# Swapping residues in an antibody against a DUF370 protein

The target is a DUF370 domain-containing protein from Bacillales.

Target sequence: MFIHLGGEKIIRSSELIAIFDLSMGKSSKISKQYIAEAMKNKQIEIIGEEENKSLVLTQSKVYYSPISSMTLKKRAHQLLTN

Starting antibody Fv, with its heavy chain (HC) and light chain (LC) each numbered sequentially: VH: EVQLQESGPSLVKPSQTLSLTCSVTGDAVTSGDWSWIRKFPGNKLEYMGYIDVYDFAFYHPSLKSRISITRDTSKNQYYLQLNSVTTEDTATYYCASESLSVWGAGTTVTVSS VL: DIVLTQSPATLSVTPGDSVSLSCRASQSVKRQLHWYQQKSHESPRLLIKYASRLVSGIPSRFSGSGSGTDFTLSINSVETEDFGMYFCQQVLIMPLTFGGGTKLEIK

In silico complex, binder last:
């Protein structure tokens, strides 16, 4: 099962840990300390040619994605229910 | 329109901490990612790191043990601290927006006895 | 870290000449490559985003091409204001890295 992060980047759904909003929307309630700790020692990759809207934490990498966190969460949720 | 301006000392002694401030106008420091870049004598550019909207900071691996990037939303500023400086940290330091489309004017810091 | 190698280190030309500056990456950076100009006593100025996207306000004599590991900045009919340093930068994988620069100088 695969999730499209934008551009040409596709990840396995089993790699996904969390998706965070970068647009400063009111829907984010994530501890800054937790995010910073979870991102330590991971390679960071920037996806696409547009402004980043979400931060995607996986087991091995962190991605900055131009796709909104809401859209990526819907994609991830749809895979879990299918 | 977004404008960035660096401020801080022009001379720092070896082993001390270099502290620089970037003042942001025309945008909120909370609304984006903000970077520090330096240019060494000889025109070599180094991306030092950034701070994001979650106060996560990325640091260049070679600097990770002695660099800190933070921000203060009440002052609309973000900061660079570089500990234990040596003469090899002599450079022009720039703050810049996430896309690196807007740069400050740069501030030259000399590390010397 | 992704190493960007710019060539030549120095390019001496006469105003009116057309020139090409090379940037080669140690691994594919896809189209995630920017070009900057820096004149003496100025901050870097972003010219080209994502290999070929001309930044608003940059003269159309500037253009970029390439993908993967090989990239080119072209200046059609160099003007006297174009002399200075040119840097490429990869924006795919942290840490972001810059090339060593090409100095464009008057012959």
């Amino acid at each position: 099962m695969f999730i499209h992060l934008g551009g040409e980047k596709i990840i396995r759904s089993s790699e996904l840990i969390a998706i965070f909003d970068l647009s400063m929307g009111k829907s984010s309630k994530i501890s800054k300390q937790y995010i910073a700790e979870a991102m330590k020692n991971k390679q960071i990759e920037i996806i696409g040619e547009e402004e980043n809207k979400s931060l995607v934490l996986t087991q091995s990498k962190v991605y900055y994605s131009p796709i909104s966190s809401m859209t990526l969460k819907k994609r991830a949720h749809q895979l879990l229910t299918n | 329109e977004v404008q960035l301006q660096e401020s801080g000392p022009s001379l720092v002694k070896p082993s001390q901490t270099l502290s620089l401030t970037c003042s942001v106008t025309g945008d909120a420091v909370t609304s984006g990612d903000w970077s520090w870049i330096r240019k060494f004598p000889g025109n070599k550019l180094e991306y030092m790191g950034y701070i994001d909207v979650y106060d996560f900071a990325f640091y260049h691996p070679s600097l990770k043990s002695r660099i800190s990037i933070t921000r203060d939303t009440s002052k609309n500023q973000y900061y660079l601290q570089l500990n234990s400086v040596t003469t090899e940290d002599t450079a022009t330091y720039y703050c810049a927006s996430e896309s690196l489309s807007v740069w400050g004017a740069g501030t030259t810091v000399t590390v010397s006895s | 870290d992704i190493v960007l190698t710019q060539s030549p280190a120095t390019l001496s030309v006469t105003p009116g000449d057309s020139v090409s500056l090379s940037c080669r990456a140690s691994q594919s950076v896809k189209r995630q490559l920017h070009w900057y100009q820096q004149k003496s006593h100025e901050s870097p100025r972003l010219l080209i985003k994502y290999a070929s996207r001309l930044v608003s306000g940059i003269p159309s004599r500037f253009s970029g091409s390439g993908s993967g590991t090989d990239f080119t900045l072209s200046i059609n009919s160099v003007e006297t204001e174009d002399f200075g340093m040119y840097f490429c930068q990869q924006v795919l994988i942290m840490p972001l890295t810059f090339g060593g620069g090409t100095k464009l100088e008057i012959k």

Every structure and outcome here is a computer prediction, and none has been measured.

## LC Val91Ser and Leu92Gly

Q: What happens when two neighbors in CDR-L3 shrink?

A: LC Val91Ser with Leu92Gly is predicted to be harmful, so the starting design remains the parent. There, LC Val91 only grazes target Ile46, while LC Leu92 rests against target Glu45 and hydrogen-bonds to Ile46, backbone to backbone. The mutant has no reliable pose. Glycine may cost packing and loosen the loop, but neither swap is tested alone.

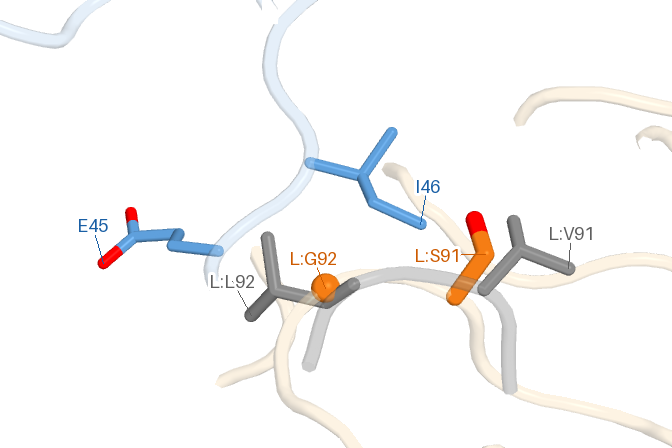
LC Val91Ser and Leu92Gly near target Glu45 and Ile46, with old side chains gray, new ones orange and target residues blue. Throughout, dashed lines are the polar contacts of just the one model drawn; the discussion ignores those that don't recur across predictions.

## LC Gln32His and Leu92Gly

Q: How does the same glycine fare alongside a histidine in CDR-L1?

A: LC Gln32His with Leu92Gly is predicted to be very harmful and is dropped. The parent's LC Gln32 hydrogen-bonds to the backbone of target Gly48. The mutant cannot be placed with confidence, perhaps because both swaps disturb the hold on one stretch of target backbone.

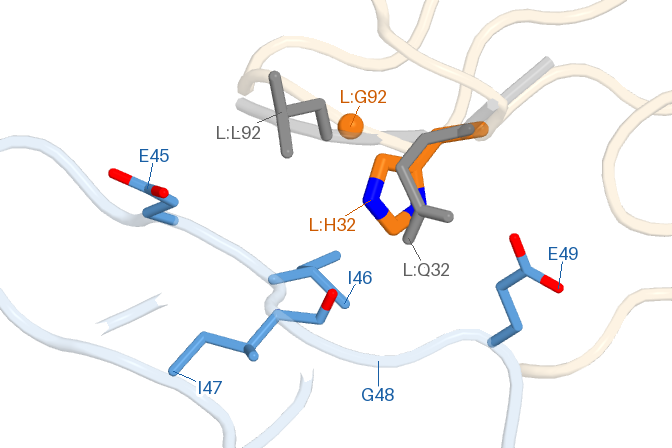
LC Gln32His and Leu92Gly beside target Glu45 through Glu49.

## LC Arg31Met and Gln32Tyr

Q: What if CDR-L1 becomes less polar?

A: The prediction for LC Arg31Met with Gln32Tyr is strongly harmful, and the parent stays. Methionine cannot reproduce the salt bridge from LC Arg31 to target Glu49, and tyrosine may be too bulky where glutamine meets target Gly48. No dependable pose emerges to check either idea.

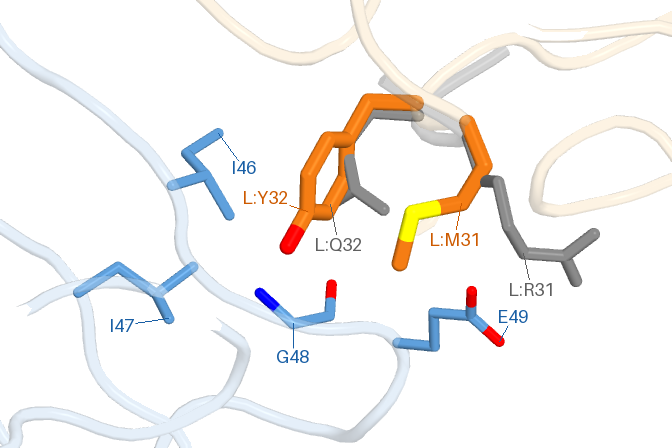
LC Arg31Met and Gln32Tyr, overlaid on the parent's pose, with target Ile46 through Glu49.

## LC Arg31Ser and Leu96Met

Q: And if that arginine becomes serine, with a methionine added in CDR-L3?

A: LC Arg31Ser with Leu96Met is predicted to be harmful and is not kept. The mutant's placement is uncertain. Since the parent's LC Leu96 only brushes target Ile46, losing the charge that pairs with target Glu49 is a plausible cause, though it is not isolated.

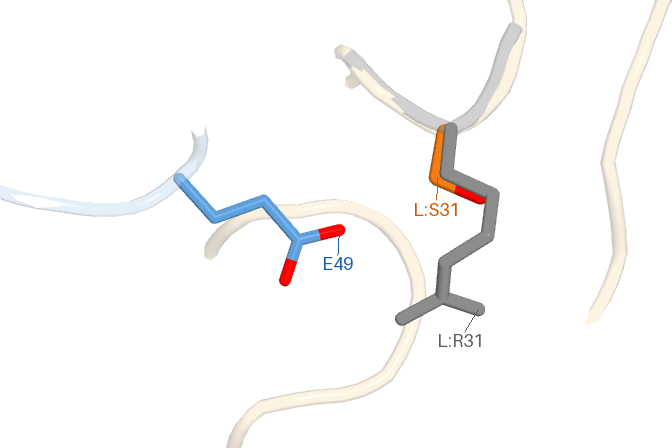
LC Arg31Ser next to target Glu49.

## HC Tyr54Phe and Glu98Phe

Q: What do phenylalanines do in CDR-H2 and CDR-H3?

A: HC Tyr54Phe with Glu98Phe is predicted to be very helpful, and this mutant becomes the parent. HC Tyr54 lies against target Phe20, Asp21, Leu22, Ser28 and Ile35, and hydrogen-bonds to the Asp21 backbone. Phenylalanine gives up that bond and settles among the hydrophobic target residues Phe20, Leu22, Ile35 and Leu55.

HC Glu98 hardly reaches target Asn52, whereas its replacement packs against target Ile46. Elsewhere, LC Gln32 gains a hydrogen bond to the target Ile46 backbone, and HC Arg71 ends up near the similarly charged target Lys32. Better burial of nonpolar surface probably explains the gain, but the credit belongs to the pair.

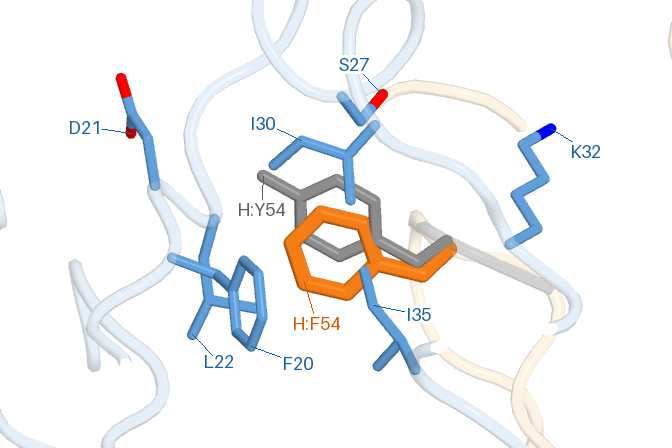
HC Tyr54Phe among target residues including Phe20, Asp21, Leu22 and Ile35.

## HC Asp52Asn

Q: Does it matter whether this CDR-H2 residue is an acid or an amide?

A: HC Asp52Asn is predicted to be helpful and joins the parent. Both side chains hydrogen-bond to target Tyr64, and nearby HC Phe56 picks up packing against target Lys40. A neutral amide may be cheaper to bury than a charge while making the same bond.

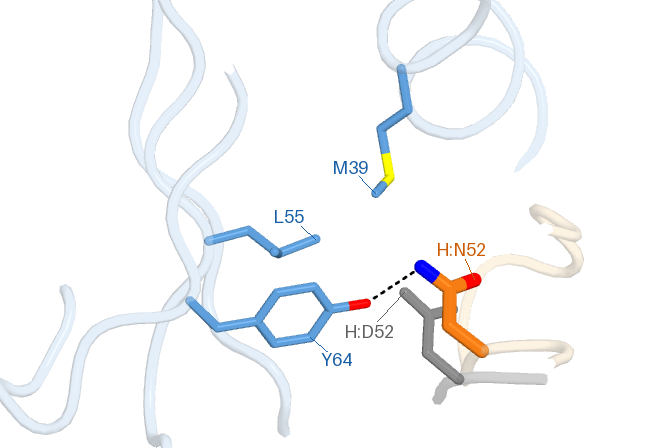
HC Asp52Asn with target Met39, Leu55 and Tyr64.

## HC Phe98Tyr and LC Tyr50Ser

Q: What follows when CDR-H3 gains a hydroxyl and CDR-L2 sheds a ring?

A: Together, HC Phe98Tyr and LC Tyr50Ser are predicted to be harmful, so neither stays. HC Phe98 sits against target Ile46 and Tyr64, which tyrosine only skims. LC Ser50 still meets target Glu49 and LC Gln32 gains packing against target Gly48, but LC Arg53 loses its salt bridge to Glu49. Either the looser ring or the missing bridge could be responsible.

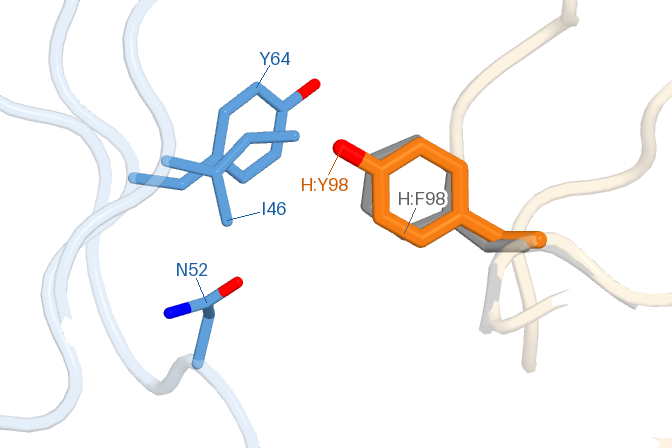
HC Phe98Tyr near target Ile46, Asn52 and Tyr64.

## HC Thr30Glu

Q: What does an extra negative charge in CDR-H1 do?

A: HC Thr30Glu is predicted to be harmless, with no real gain, and the parent is unchanged. Threonine has no lasting contact with the target, and glutamate just reaches target Gly25 and Lys26. So glancing an approach to a lysine probably offers little.

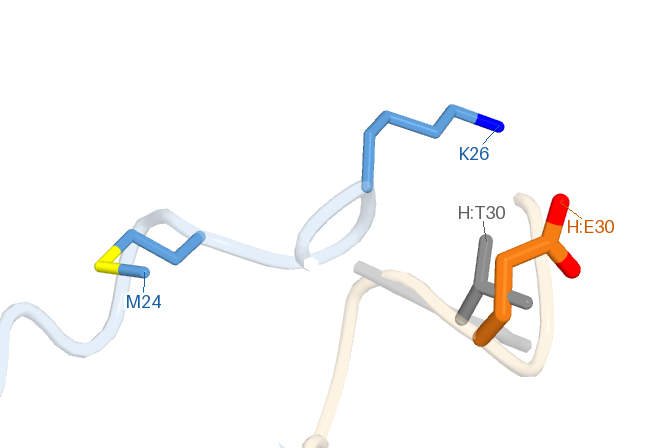
HC Thr30Glu beside target Met24 and Lys26.

## HC Tyr50Asn and Phe58Trp

Q: How does CDR-H2 respond to losing one ring and enlarging another?

A: HC Tyr50Asn with Phe58Trp comes out as harmful in the prediction and is set aside. HC Tyr50 packs against target Ile44 and Tyr64 and hydrogen-bonds to the latter, while asparagine holds no stable contact. HC Trp58 meets target Ile44 as phenylalanine does, but HC Phe56 loses touch with it. The contacts point toward the missing tyrosine without proving it.

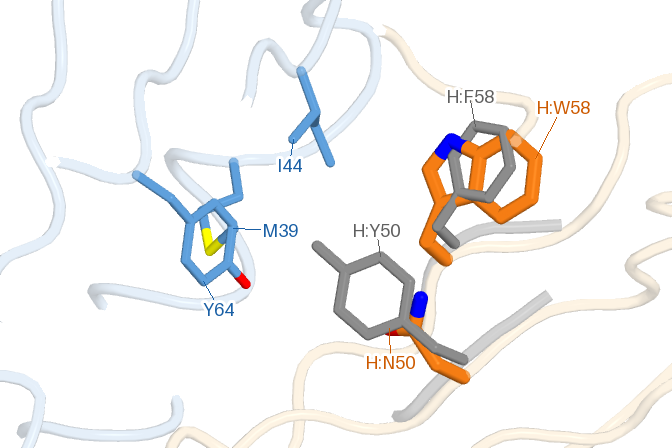
HC Tyr50Asn and Phe58Trp with target Met39, Ile44 and Tyr64.

## HC Tyr50Phe and Phe56Leu

Q: What about two conservative swaps in that loop?

A: HC Tyr50Phe with Phe56Leu is predicted to be very harmful, and the parent stands. HC Phe50 still touches target Tyr64, but loses the hydrogen bond and the contact with target Ile44. HC Leu56 keeps target Ala36 and Met39 while letting go of Lys40 and Ile44. Thinner packing around Ile44 and the missing bond may both contribute.

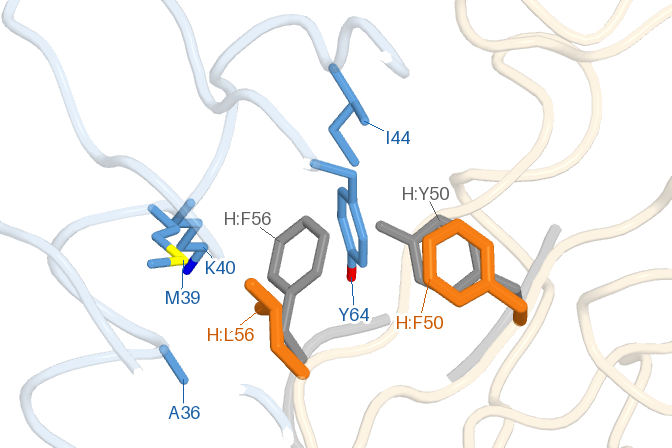
HC Tyr50Phe and Phe56Leu facing target Ala36, Met39, Lys40, Ile44 and Tyr64.

## LC Arg53Asn

Q: How much does the arginine in CDR-L2 matter?

A: LC Arg53Asn is predicted to be neutral and is not carried forward. Arginine packs against target Glu49, forms a salt bridge with it and hydrogen-bonds to its backbone, whereas asparagine scarcely reaches it. The contacts do not explain why this costs so little.

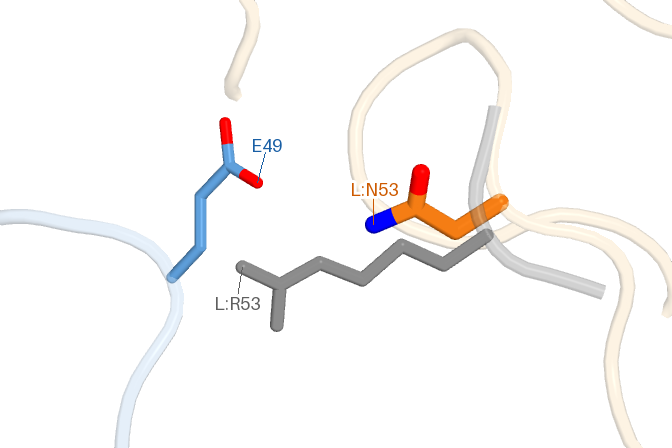
LC Arg53Asn next to target Glu49.

## LC Ile93Val

Q: What is the effect of trimming one carbon from CDR-L3?

A: Harmless but no better is the prediction for LC Ile93Val, so isoleucine stays. Isoleucine leans on target Gln43 and valine on target Glu45, which looks like an even trade along the same strand.

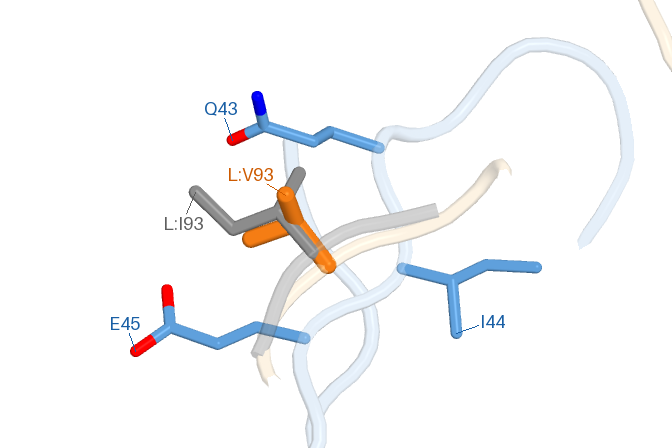
LC Ile93Val along target Gln43, Ile44 and Glu45.

## HC Tyr50Trp and LC Met94Arg

Q: How do a bigger ring in CDR-H2 and a positive charge in CDR-L3 fare?

A: HC Tyr50Trp with LC Met94Arg is predicted to be severely harmful and is discarded. Both parent residues pack against target Ile44, and LC Met94 also hydrogen-bonds to it through the backbone. The mutant lacks a trustworthy pose, so crowding or an unwelcome charge at this hydrophobic spot is only an inference.

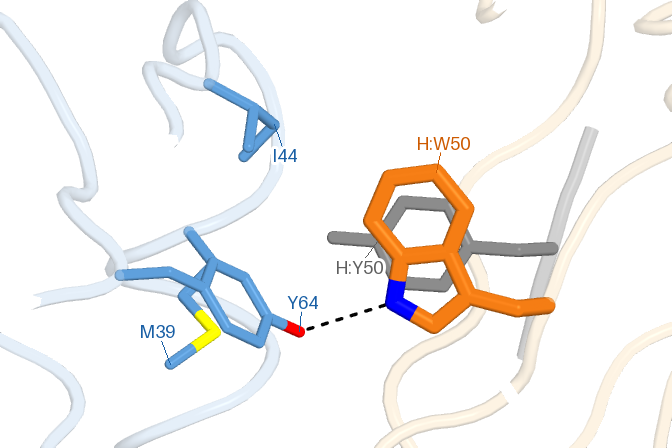
HC Tyr50Trp with target Met39, Ile44 and Tyr64.

## HC Thr30Tyr and Phe54Trp

Q: What does more aromatic surface in CDR-H1 and CDR-H2 change?

A: HC Thr30Tyr with Phe54Trp is predicted to be about neutral, leaving the parent in place. HC Tyr30 gains packing against target Lys26. HC Trp54 keeps target Leu22, Ile35 and Leu55 and adds Phe20, Asp21 and Lys32. However, HC Asn52 loses its hydrogen bond to target Tyr64, which may offset the extra packing.

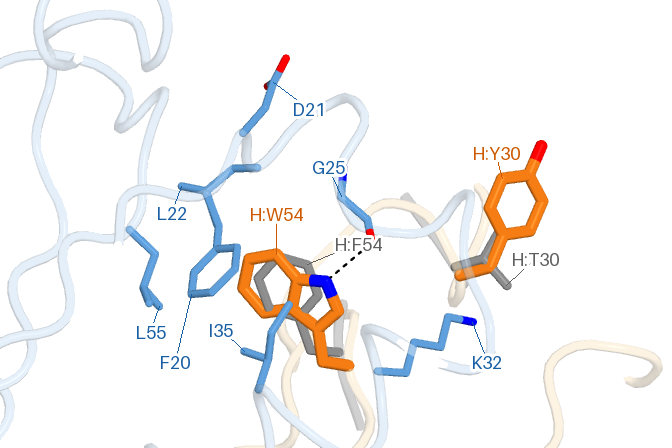
HC Thr30Tyr and Phe54Trp with target residues including Phe20, Leu22, Lys32, Ile35 and Leu55.

## LC Lys30Tyr and Val91Gly

Q: What if CDR-L1 trades a charge for a ring while CDR-L3 loses a side chain?

A: LC Lys30Tyr with Val91Gly is predicted to be helpful, and both enter the parent. LC Lys30 sits close to target Lys9, another positive charge, whereas tyrosine packs against target Glu8. LC position 91 only grazes target Ile46 either way. Relief of repulsion is a reasonable explanation, though glycine may also act through the loop's shape.

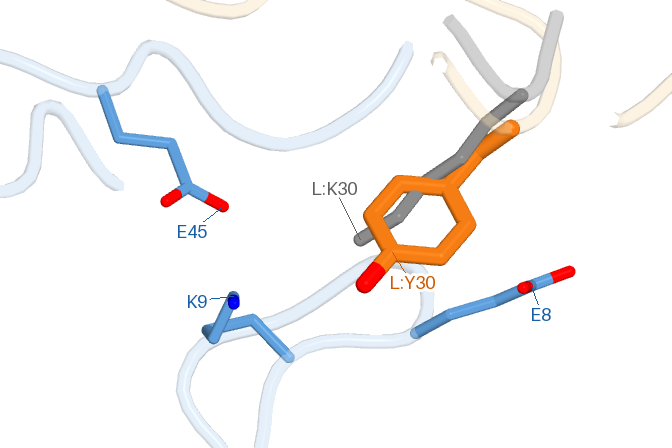
LC Lys30Tyr near target Glu8, Lys9 and Glu45.

## HC Tyr50Ile

Q: Can an aliphatic side chain stand in for this CDR-H2 tyrosine?

A: HC Tyr50Ile is predicted to be harmful, so tyrosine remains. Isoleucine keeps neither the packing against target Ile44 and Tyr64 nor the hydrogen bond to Tyr64. HC Phe54 also shifts, gaining target Phe20 but losing Met24 and Lys32. This lone swap ties the setback to HC position 50, where reach and a hydroxyl both seem useful.

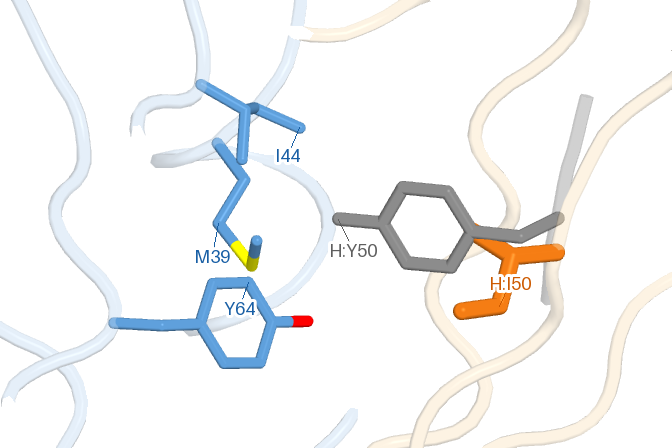
HC Tyr50Ile with target Met39, Ile44 and Tyr64.

## HC Phe54Asp and LC Ile93Tyr

Q: What comes of an acid in CDR-H2 and a ring in CDR-L3?

A: The prediction for HC Phe54Asp with LC Ile93Tyr is very harmful, and neither is kept. The parent's HC Phe54 nestles among target Leu22, Met24, Gly25, Lys32, Ile35 and Leu55, while LC Ile93 lies against target Gln43 and Glu45. The mutant has no convincing pose. Aspartate probably suits that mostly nonpolar pocket poorly, though the bulky tyrosine may share the blame.

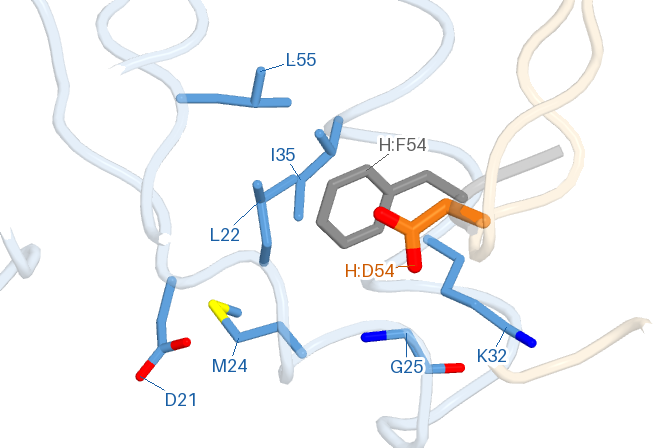
HC Phe54Asp, overlaid on the parent's pose, with target residues including Leu22, Met24, Ile35 and Leu55.

## What this target wants from a binder

The best design carries HC Asp52Asn, Tyr54Phe and Glu98Phe with LC Lys30Tyr and Val91Gly. It is predicted to bind far better than the start, with a confidently modelled interface.

Its sequence: VH: EVQLQESGPSLVKPSQTLSLTCSVTGDAVTSGDWSWIRKFPGNKLEYMGYINVFDFAFYHPSLKSRISITRDTSKNQYYLQLNSVTTEDTATYYCASFSLSVWGAGTTVTVSS VL: DIVLTQSPATLSVTPGDSVSLSCRASQSVYRQLHWYQQKSHESPRLLIKYASRLVSGIPSRFSGSGSGTDFTLSINSVETEDFGMYFCQQGLIMPLTFGGGTKLEIK

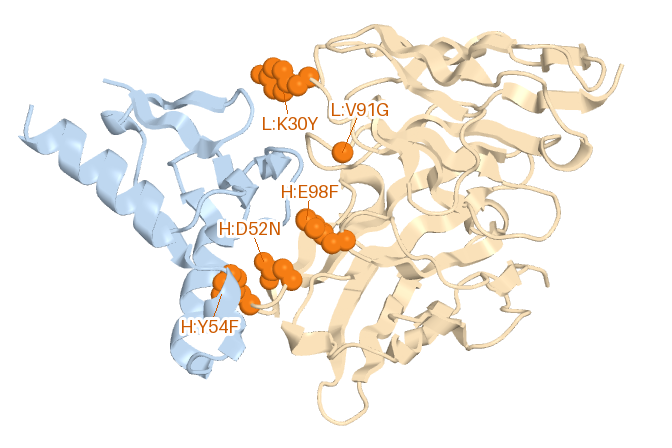
The whole final complex, with the target pale blue, the binder pale orange and side chains that differ from the start as orange spheres.

The predictions favor aromatic HC residues over the target's hydrophobic surface. HC Phe54 fills the pocket around target Leu22, Ile35 and Leu55, HC Phe56 spans target Ala36, Met39, Lys40 and Ile44, and HC Phe98 covers target Ile46 and Tyr64. Tyrosine is preferred at HC 50, where every mutant with a replacement fares worse, and asparagine beats aspartate at HC 52. Both positions hydrogen-bond to target Tyr64.

On the LC, the favored design holds the backbone of target Ile44, Ile46 and Gly48 through Gln32, Leu92 and Met94. It keeps LC Arg31 paired with target Glu49 and puts an uncharged ring at LC 30, alongside glycine at LC 91. HC 30 and LC 53 tolerate the swaps tried, and LC 93 accepts valine.

Paired swaps suggest, less firmly, avoiding charge at HC 54 or LC 94, glycine at LC 92, rings at LC 32 and thinner packing around target Ile44. Extra contact alone does not guarantee better predicted binding.